# Editing a minibinder against ATP synthase subunit delta

The site on this clostridial ATP synthase subunit delta mixes helix, strand and loop, with oily side chains lying among polar and charged ones. A 64-residue binder has to shield the oily groups from water while leaving the others with suitable partners.

Target sequence: MSNRSLARRYAQALFLSSQEKDMLNEVEAELKMVVKTIEDSEQLAAIINRDVISPDEKKALLVKVFDGKISSQTMNFIKLVLDKRREKYLQEMLVEYTILANTARNMLEAEVRTAAELSPRQEEQLKKSLSDFTGKEVLLKIELDPSLLGGVVIRIGDKVYDGSARQQLQSLKKRLESVHFEGDRGEIAT

Starting binder: NSSEDEEISNAILSMLMVLKQLIERFPGNKEKGVKTFARLIKENEDEMTPEALKEAKEALKKLQ

This is the structural model for those sequences.
Amino acid sequence: MSNRSLARRYAQALFLSSQEKDMLNEVEAELKMVVKTIEDSEQLAAIINRDVISPDEKKALLVKVFDGKISSQTMNFIKLVLDKRREKYLQEMLVEYTILANTARNMLEAEVRTAAELSPRQEEQLKKSLSDFTGKEVLLKIELDPSLLGGVVIRIGDKVYDGSARQQLQSLKKRLESVHFEGDRGEIAT
Amino acid sequence: NSSEDEEISNAILSMLMVLKQLIERFPGNKEKGVKTFARLIKENEDEMTPEALKEAKEALKKLQ
Repeated sequence: MSNRSLARRYAQALFLSSQEKDMLNEVEAELKMVVKTIEDSEQLAAIINRDVISPDEKKALLVKVFDGKISSQTMNFIKLVLDKRREKYLQEMLVEYTILANTARNMLEAEVRTAAELSPRQEEQLKKSLSDFTGKEVLLKIELDPSLLGGVVIRIGDKVYDGSARQQLQSLKKRLESVHFEGDRGEIAT
Repeated sequence: NSSEDEEISNAILSMLMVLKQLIERFPGNKEKGVKTFARLIKENEDEMTPEALKEAKEALKKLQ
């Protein structure tokens, strides 16, 4: 197994966990600090890279150095890496994590609810239109929702953008109420 | 003439109405949004009912 392949597996696990907890940027910054601190200290690097020193001893040292400075998310990851004797690959794990975090920061997830299945062409057009507008790579997560009268409802983060037929009917109803006061005086007589 | 054709037209109009709401909420991207809106109309006009196309073009005018 190559160093990159192993490091990528660890980075992917950390990334997925950090993304779920909305801690991508905090974990990235903390992992950078840990790697840099080890690299900048010949004494710390020598201890961390010695095979004769137990994982428990290495963990105790890193707790003394980093306790109160990094989250439990980052600390637990470092402890796992030490338990598996993978500390030699920490720099490569950071490189792979940073690639994943950069990709996610340039992504926009859109949850799409639709009354009827979108054709592949319609999915592509929606994705491209959102991507062109936002400047981000768009990931569509599509769910059929038969309770919609027709059309598409899109959720981005905590915001909802409703293009459904129900919304169109409400817009028509509001327009009819506005025109109703004017139109009743003239158009009903015709 | 088929309900399939009307469903396609409604889906396209719905996508345009979502984009309209996005443009209104993010006015710093208005120029990109209007271009994208107009392009989406042009690319899909042959699949839209006359009523949906009229509504889409009216929405475009209001965005400009």

All structures and binding effects here are computed, not measured.

## Design 1: p.Leu22Ile

The edit falls in the binder's first helix. The starting design has no reliable pose, so we cannot say what its Leu22 touches.

The predicted affinity conferred by p.Leu22Ile exceeds that of the start, and the edit is kept. Ile22 nestles against target Leu130, Phe133, Ile154, Ile156 and Tyr161. Branching nearer the backbone probably suits the shape of this hydrophobic patch.

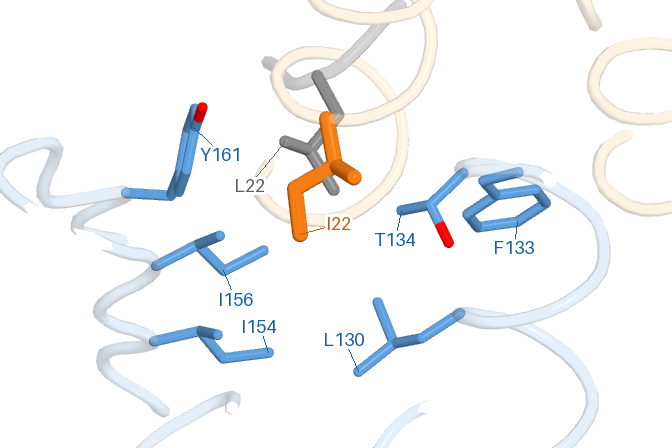
The p.Leu22Ile edit beside target Leu130, Phe133, Ile154 and Tyr161, with the old side chain gray, the new one orange and target residues blue. Dashes in these pictures mark polar contacts in a single prediction; the text goes by what most predictions agree on, which may be fewer bonds.

## Design 2: p.Asn10Gln and p.Lys32Gln

Binder Asn10, in the first helix, grazes target Gln168. Lys32, in the second, forms a salt bridge with target Asp132.

The pair's computed effect on binding is severely detrimental, and no dependable pose remains. Neutral glutamine cannot keep the salt bridge, which may matter, but neither edit is tested alone.

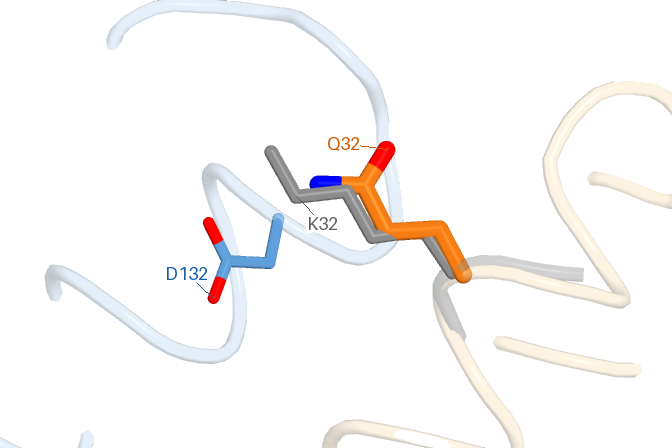
The p.Lys32Gln edit near target Asp132.

## Design 3: p.Asn29Lys

Asn29, in the loop between the binder's helices, hydrogen-bonds to the backbone of target Thr134.

This variant will presumably bind on par with the best design so far, and it is not adopted. Lys29 keeps the bond and leans on target Phe133. The pose shifts, however, and binder Leu19 loses that same ring, so gains and losses may cancel.

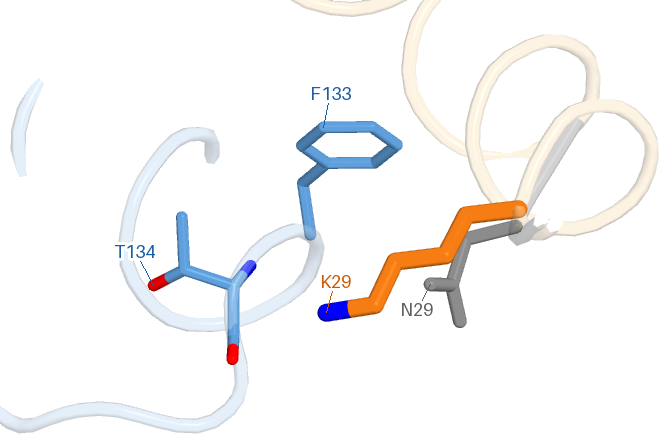
The p.Asn29Lys edit by target Phe133 and Thr134, with the old binder laid onto the new pose.

## Design 4: p.Leu13Ala

Leu13, in the binder's first helix, makes no lasting contact with the target.

In the model, p.Leu13Ala is a probable wash, so leucine stays. Ala13 finds no partner either. Although the pose moves and trades some contacts, bulk here seems to contribute little.

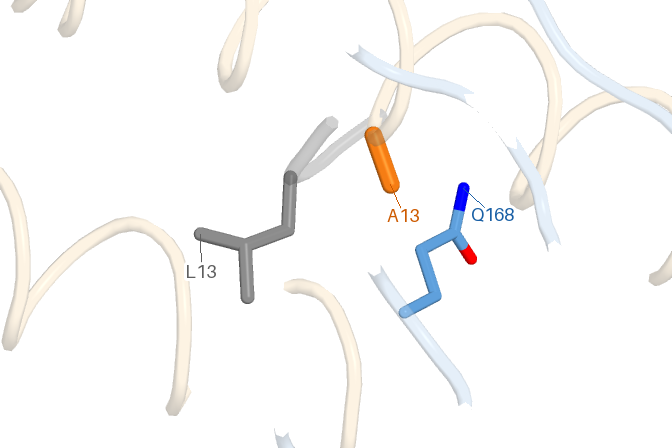
The p.Leu13Ala edit, with target Gln168 drawn.

## Design 5: p.Glu43Gln

Glu43, in the binder's second helix, has no steady partner on the target.

The computed binding call is a gain, and p.Glu43Gln joins p.Leu22Ile. Gln43 hydrogen-bonds to target Gln125. An amide can donate as well as accept, which probably gives it options the carboxylate lacks.

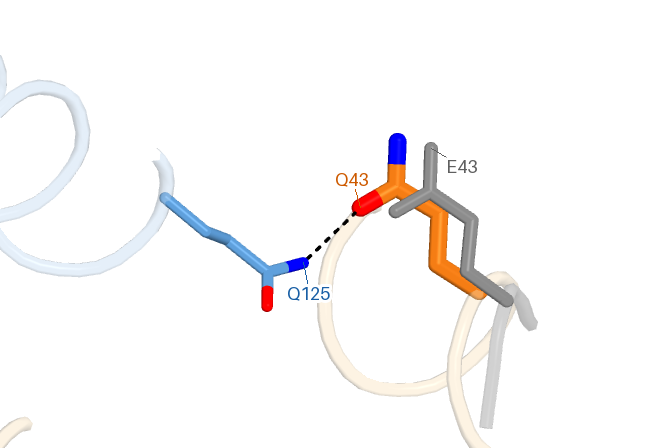
The p.Glu43Gln edit next to target Gln125.

## Design 6: p.Leu19Ile and p.Asn29Thr

Binder Leu19, in the first helix, rests on target Phe133, while loop residue Asn29 bonds to the target's Thr134 backbone.

Predicted affinity turns out far lower, with no trustworthy pose. Both replacements branch close to the backbone and might fit poorly, but their effects cannot be separated.

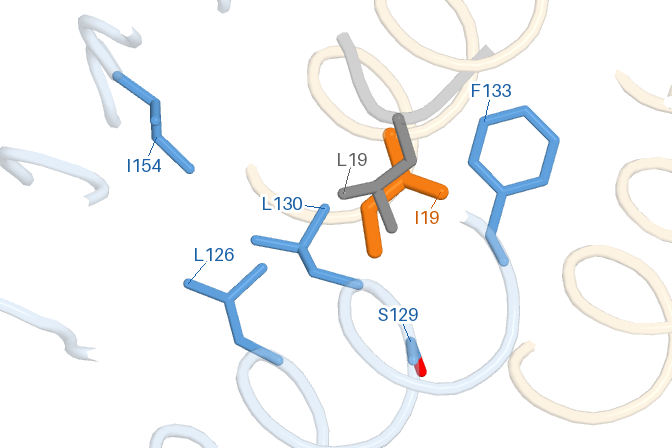
The p.Leu19Ile edit near target Leu126, Ser129, Leu130 and Phe133.

## Design 7: p.Ser14Gly and p.Ile23Thr

In the binder's first helix, Ser14 hydrogen-bonds to the backbone of target Gly163, and Ile23 lies against target Phe133.

The modelled affinity trails that of the best design so far by a wide margin, and the pose becomes uncertain. Glycine removes a hydroxyl and loosens helices, while threonine brings polarity to an oily contact. Either could be responsible.

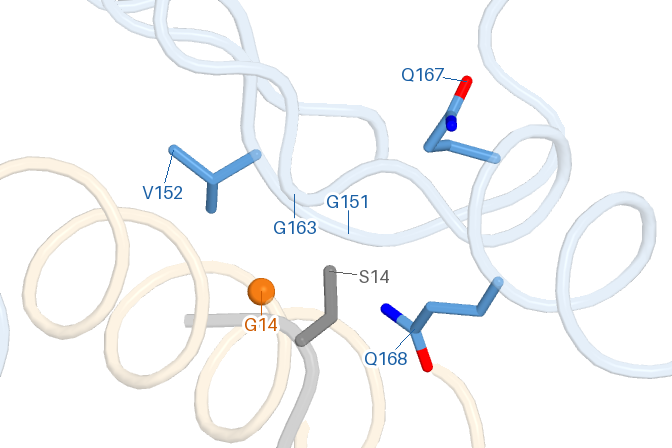
The p.Ser14Gly edit near target Gly151, Val152 and Gly163.

## Design 8: p.Lys20Tyr

Lys20, also in the binder's first helix, holds no consistent contact with the target.

The predicted effect of p.Lys20Tyr is strongly detrimental, leaving no credible pose. Since the lysine has no partner to lose, the contacts do not explain this.

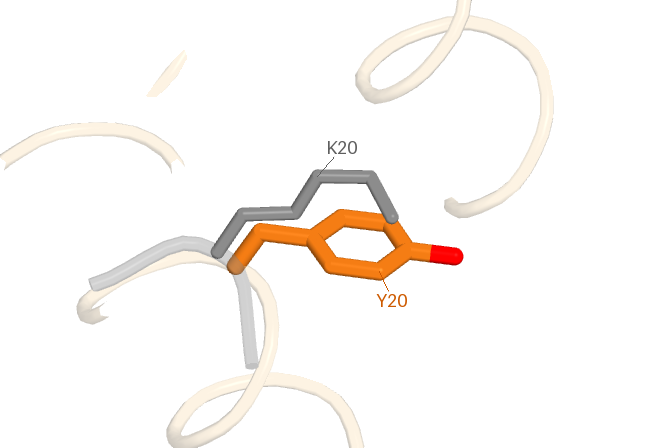
The p.Lys20Tyr edit, with no target residue close enough to draw.

## Design 9: p.Ala11Gln and p.Gln21Leu

Along the binder's first helix, Ala11 only brushes target Gly150 and Gln167, and Gln21 sits against target Tyr161.

This variant is expected to bind much more strongly than the best design so far, and both edits are carried forward. Gln11 hydrogen-bonds to the backbone of target Ala116 and Glu117 and packs against Ala116 and Leu118. Leu21 offers target Tyr161 a wholly nonpolar partner.

The pose also shifts: binder Ser14 now bonds to the target's Val152 backbone, Leu19 moves from target Phe133 to Ser129, and Lys32 gives up its salt bridge. Both edits make chemical sense, though neither can claim the gain alone.

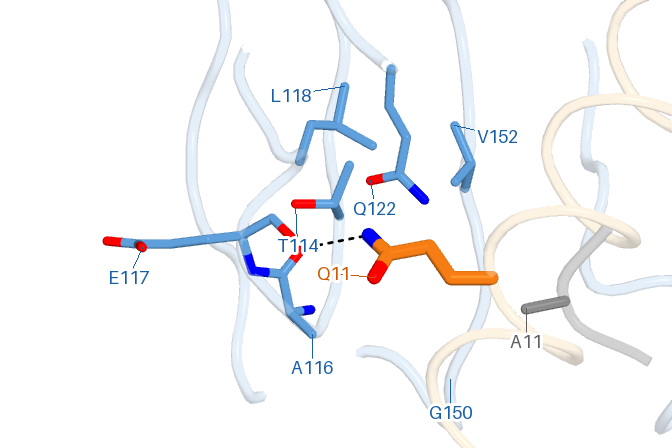
The p.Ala11Gln edit beside target Ala116, Glu117 and Leu118.

## Design 10: p.Phe26His and p.Asn29Lys

In the binder's loop, Phe26 touches target Leu108, Phe133, Thr134, Ile156 and Tyr161. Asn29 now shares a main-chain hydrogen bond with target Phe133.

The model makes this pair a probable impairment. His26 retains only target Phe133, while Lys29 rests on that residue and bonds to its backbone and Thr134's. The smaller, more polar ring is the likelier culprit, since p.Asn29Lys alone is neutral, albeit in an earlier background.

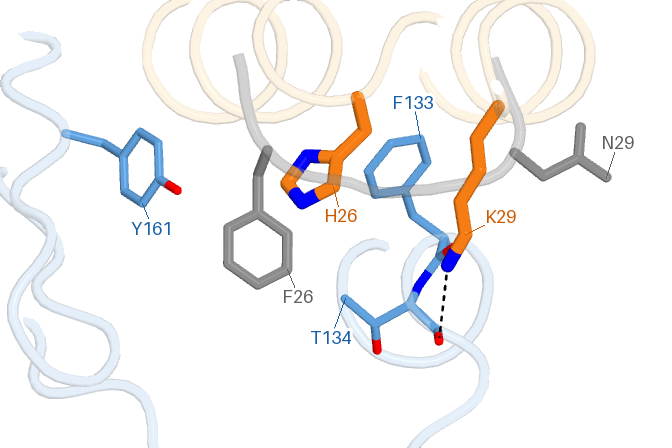
The p.Phe26His and p.Asn29Lys edits by target Phe133, Thr134 and Tyr161, with the old binder laid onto the new pose.

## Design 11: p.Ile22Met

Binder Ile22 now contacts target Leu130, Phe133, Ile154 and Tyr161.

The predicted call for p.Ile22Met is a heavy loss. Met22 exchanges target Ile154 for Ile156, the pose shifts, and binder Val18 leaves target Val152. As the starting leucine also suggests, hydrophobicity alone seems insufficient; compact isoleucine may seat the helix better.

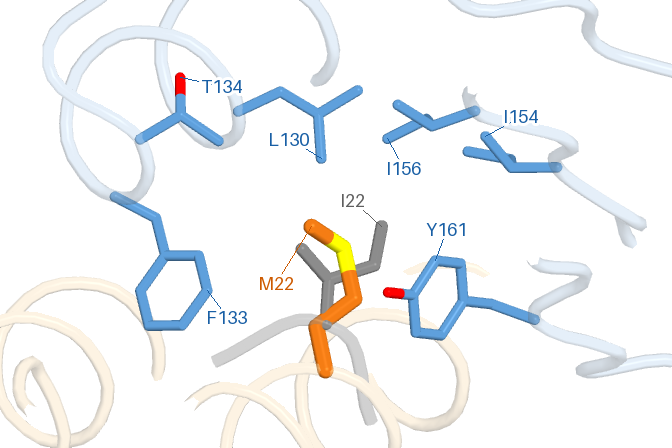
The p.Ile22Met edit among target Leu130, Phe133, Ile154, Ile156 and Tyr161.

## Design 12: p.Leu21Trp and p.Gly28Tyr

Binder Leu21 leans on target Tyr161, and Gly28, in the loop, skims target Phe133 and Thr134.

Computed affinity comes out far lower, and the binder has no convincing placement. Either large ring might crowd the interface, or the loop may need glycine's flexibility.

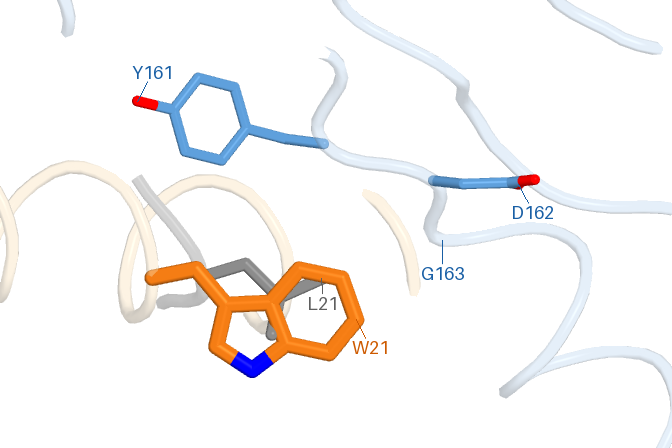
The p.Leu21Trp edit near target Tyr161, Asp162 and Gly163.

## Design 13: p.Ile22Met and p.Phe26Leu

Binder Ile22 and Phe26 share target Phe133 and Tyr161, with the phenylalanine also reaching Leu108, Thr134 and Ile156.

The predicted affinity trails that of the best design so far, though less sharply than with p.Ile22Met alone. Met22 touches target Leu130, Ile154, Ile156 and Tyr161, while Leu26 keeps only Phe133 and Tyr161. Leucine may leave methionine more room, at the cost of covering less of the patch.

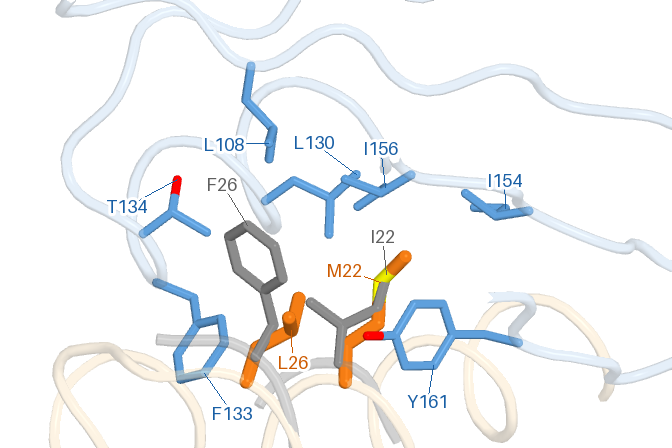
The p.Ile22Met and p.Phe26Leu edits among target Leu130, Phe133, Ile156 and Tyr161.

## Design 14: p.Gln11Ala and p.Val18Ala

Binder Gln11 bonds to the target backbone at Ala116 and Glu117. Val18, two helical turns along, covers target Val152, Ile154 and Gly163.

The modelled effect is sharply detrimental. Ala11 makes only glancing contacts, and Ala18 keeps just target Ile154. Lost hydrogen bonds and lost packing plausibly both contribute, in unknown proportion.

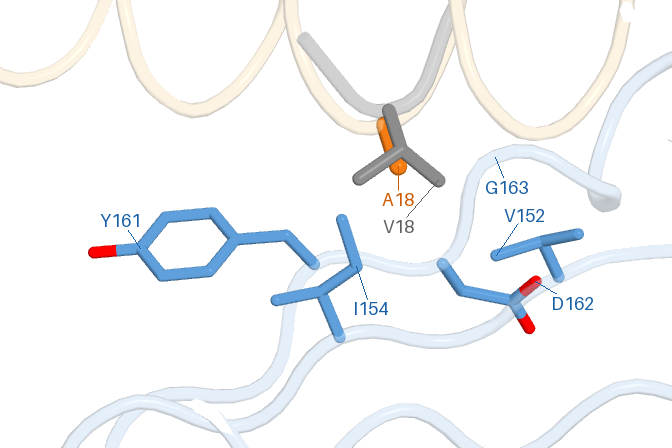
The p.Val18Ala edit near target Val152, Ile154 and Gly163.

## Design 15: p.Lys20Tyr

This edit returns in a binder that now carries Gln11 and Leu21. Its Lys20 still has no regular contact with the target.

The variant should bind about as well as the best design so far, and lysine is retained. Tyr20 has no steady partner either. The contrast with design 8 may mean that the improved interface better tolerates indirect disturbances.

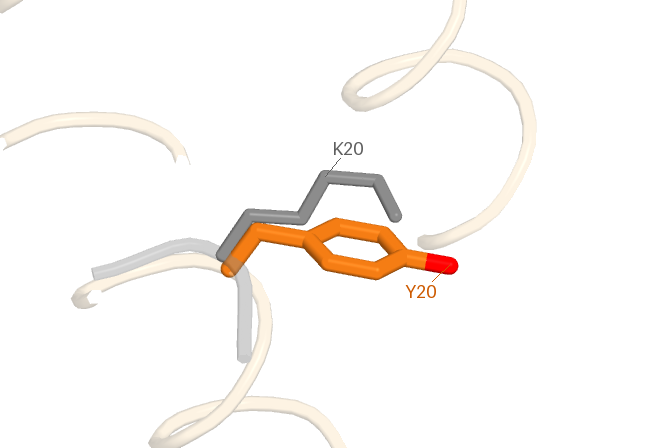
The p.Lys20Tyr edit, again with no target residue near enough to show.

## Design 16: p.Leu19Tyr and p.Asn29Trp

Binder Leu19 rests against target Ser129, and Asn29 pairs with target Phe133 through their backbones.

Together these edits are predicted to be a severe impairment, with no reliable pose. Bulky aromatics may not fit along this target helix, although we cannot tell which is at fault.

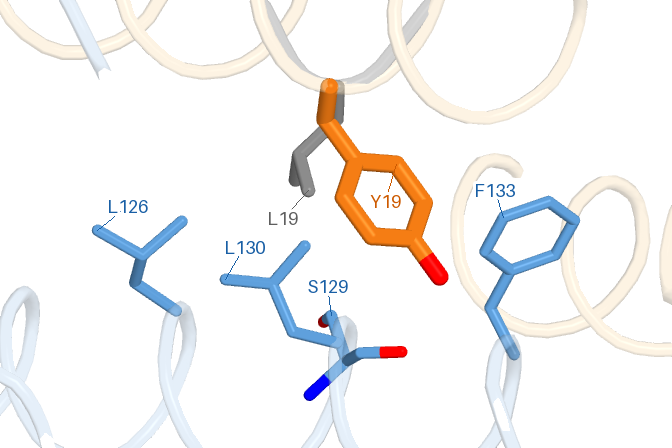
The p.Leu19Tyr edit near target Leu126, Ser129, Leu130 and Phe133, with the variant laid onto the earlier design's pose.

## What this target wants

The best overall is design 9, carrying p.Ala11Gln, p.Gln21Leu, p.Leu22Ile and p.Glu43Gln. It has a confidently modelled interface and is predicted to bind far better than the start.

Final binder: NSSEDEEISNQILSMLMVLKLIIERFPGNKEKGVKTFARLIKQNEDEMTPEALKEAKEALKKLQ

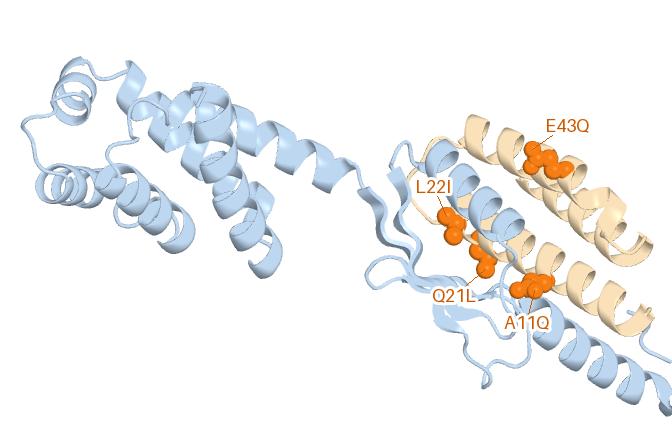
The final complex, with the target pale blue, the binder pale orange and side chains that differ from the start as orange spheres.

The predictions favor a closely fitted hydrophobic core. Binder Ile22 and Phe26 cover the patch around target Phe133 and Tyr161, flanked by Val18, Leu21 and Ile23. Isoleucine at 22 has the clearest support, outperforming both leucine and methionine.

Around that core, they favor polar groups with partners. Binder Gln11 and Ser14 bond to target backbone, as does the main chain of Asn29. In the binder's second helix, Arg39 pairs with target Asp132, Glu47 with target Arg121, and Asn44 with target Gln125. Glutamine is preferred over glutamate at binder position 43, although in the final pose its hydrogen bond is a backbone one, to target Arg121.

The predictions caution against trimming the binder's side chains at 11, 18 or 26, and against large aromatics at 19, 21, 28 or 29, though all that evidence comes from paired edits. Binder positions 13 and 20 make no steady contact, and the edits tried there bring no computed gain.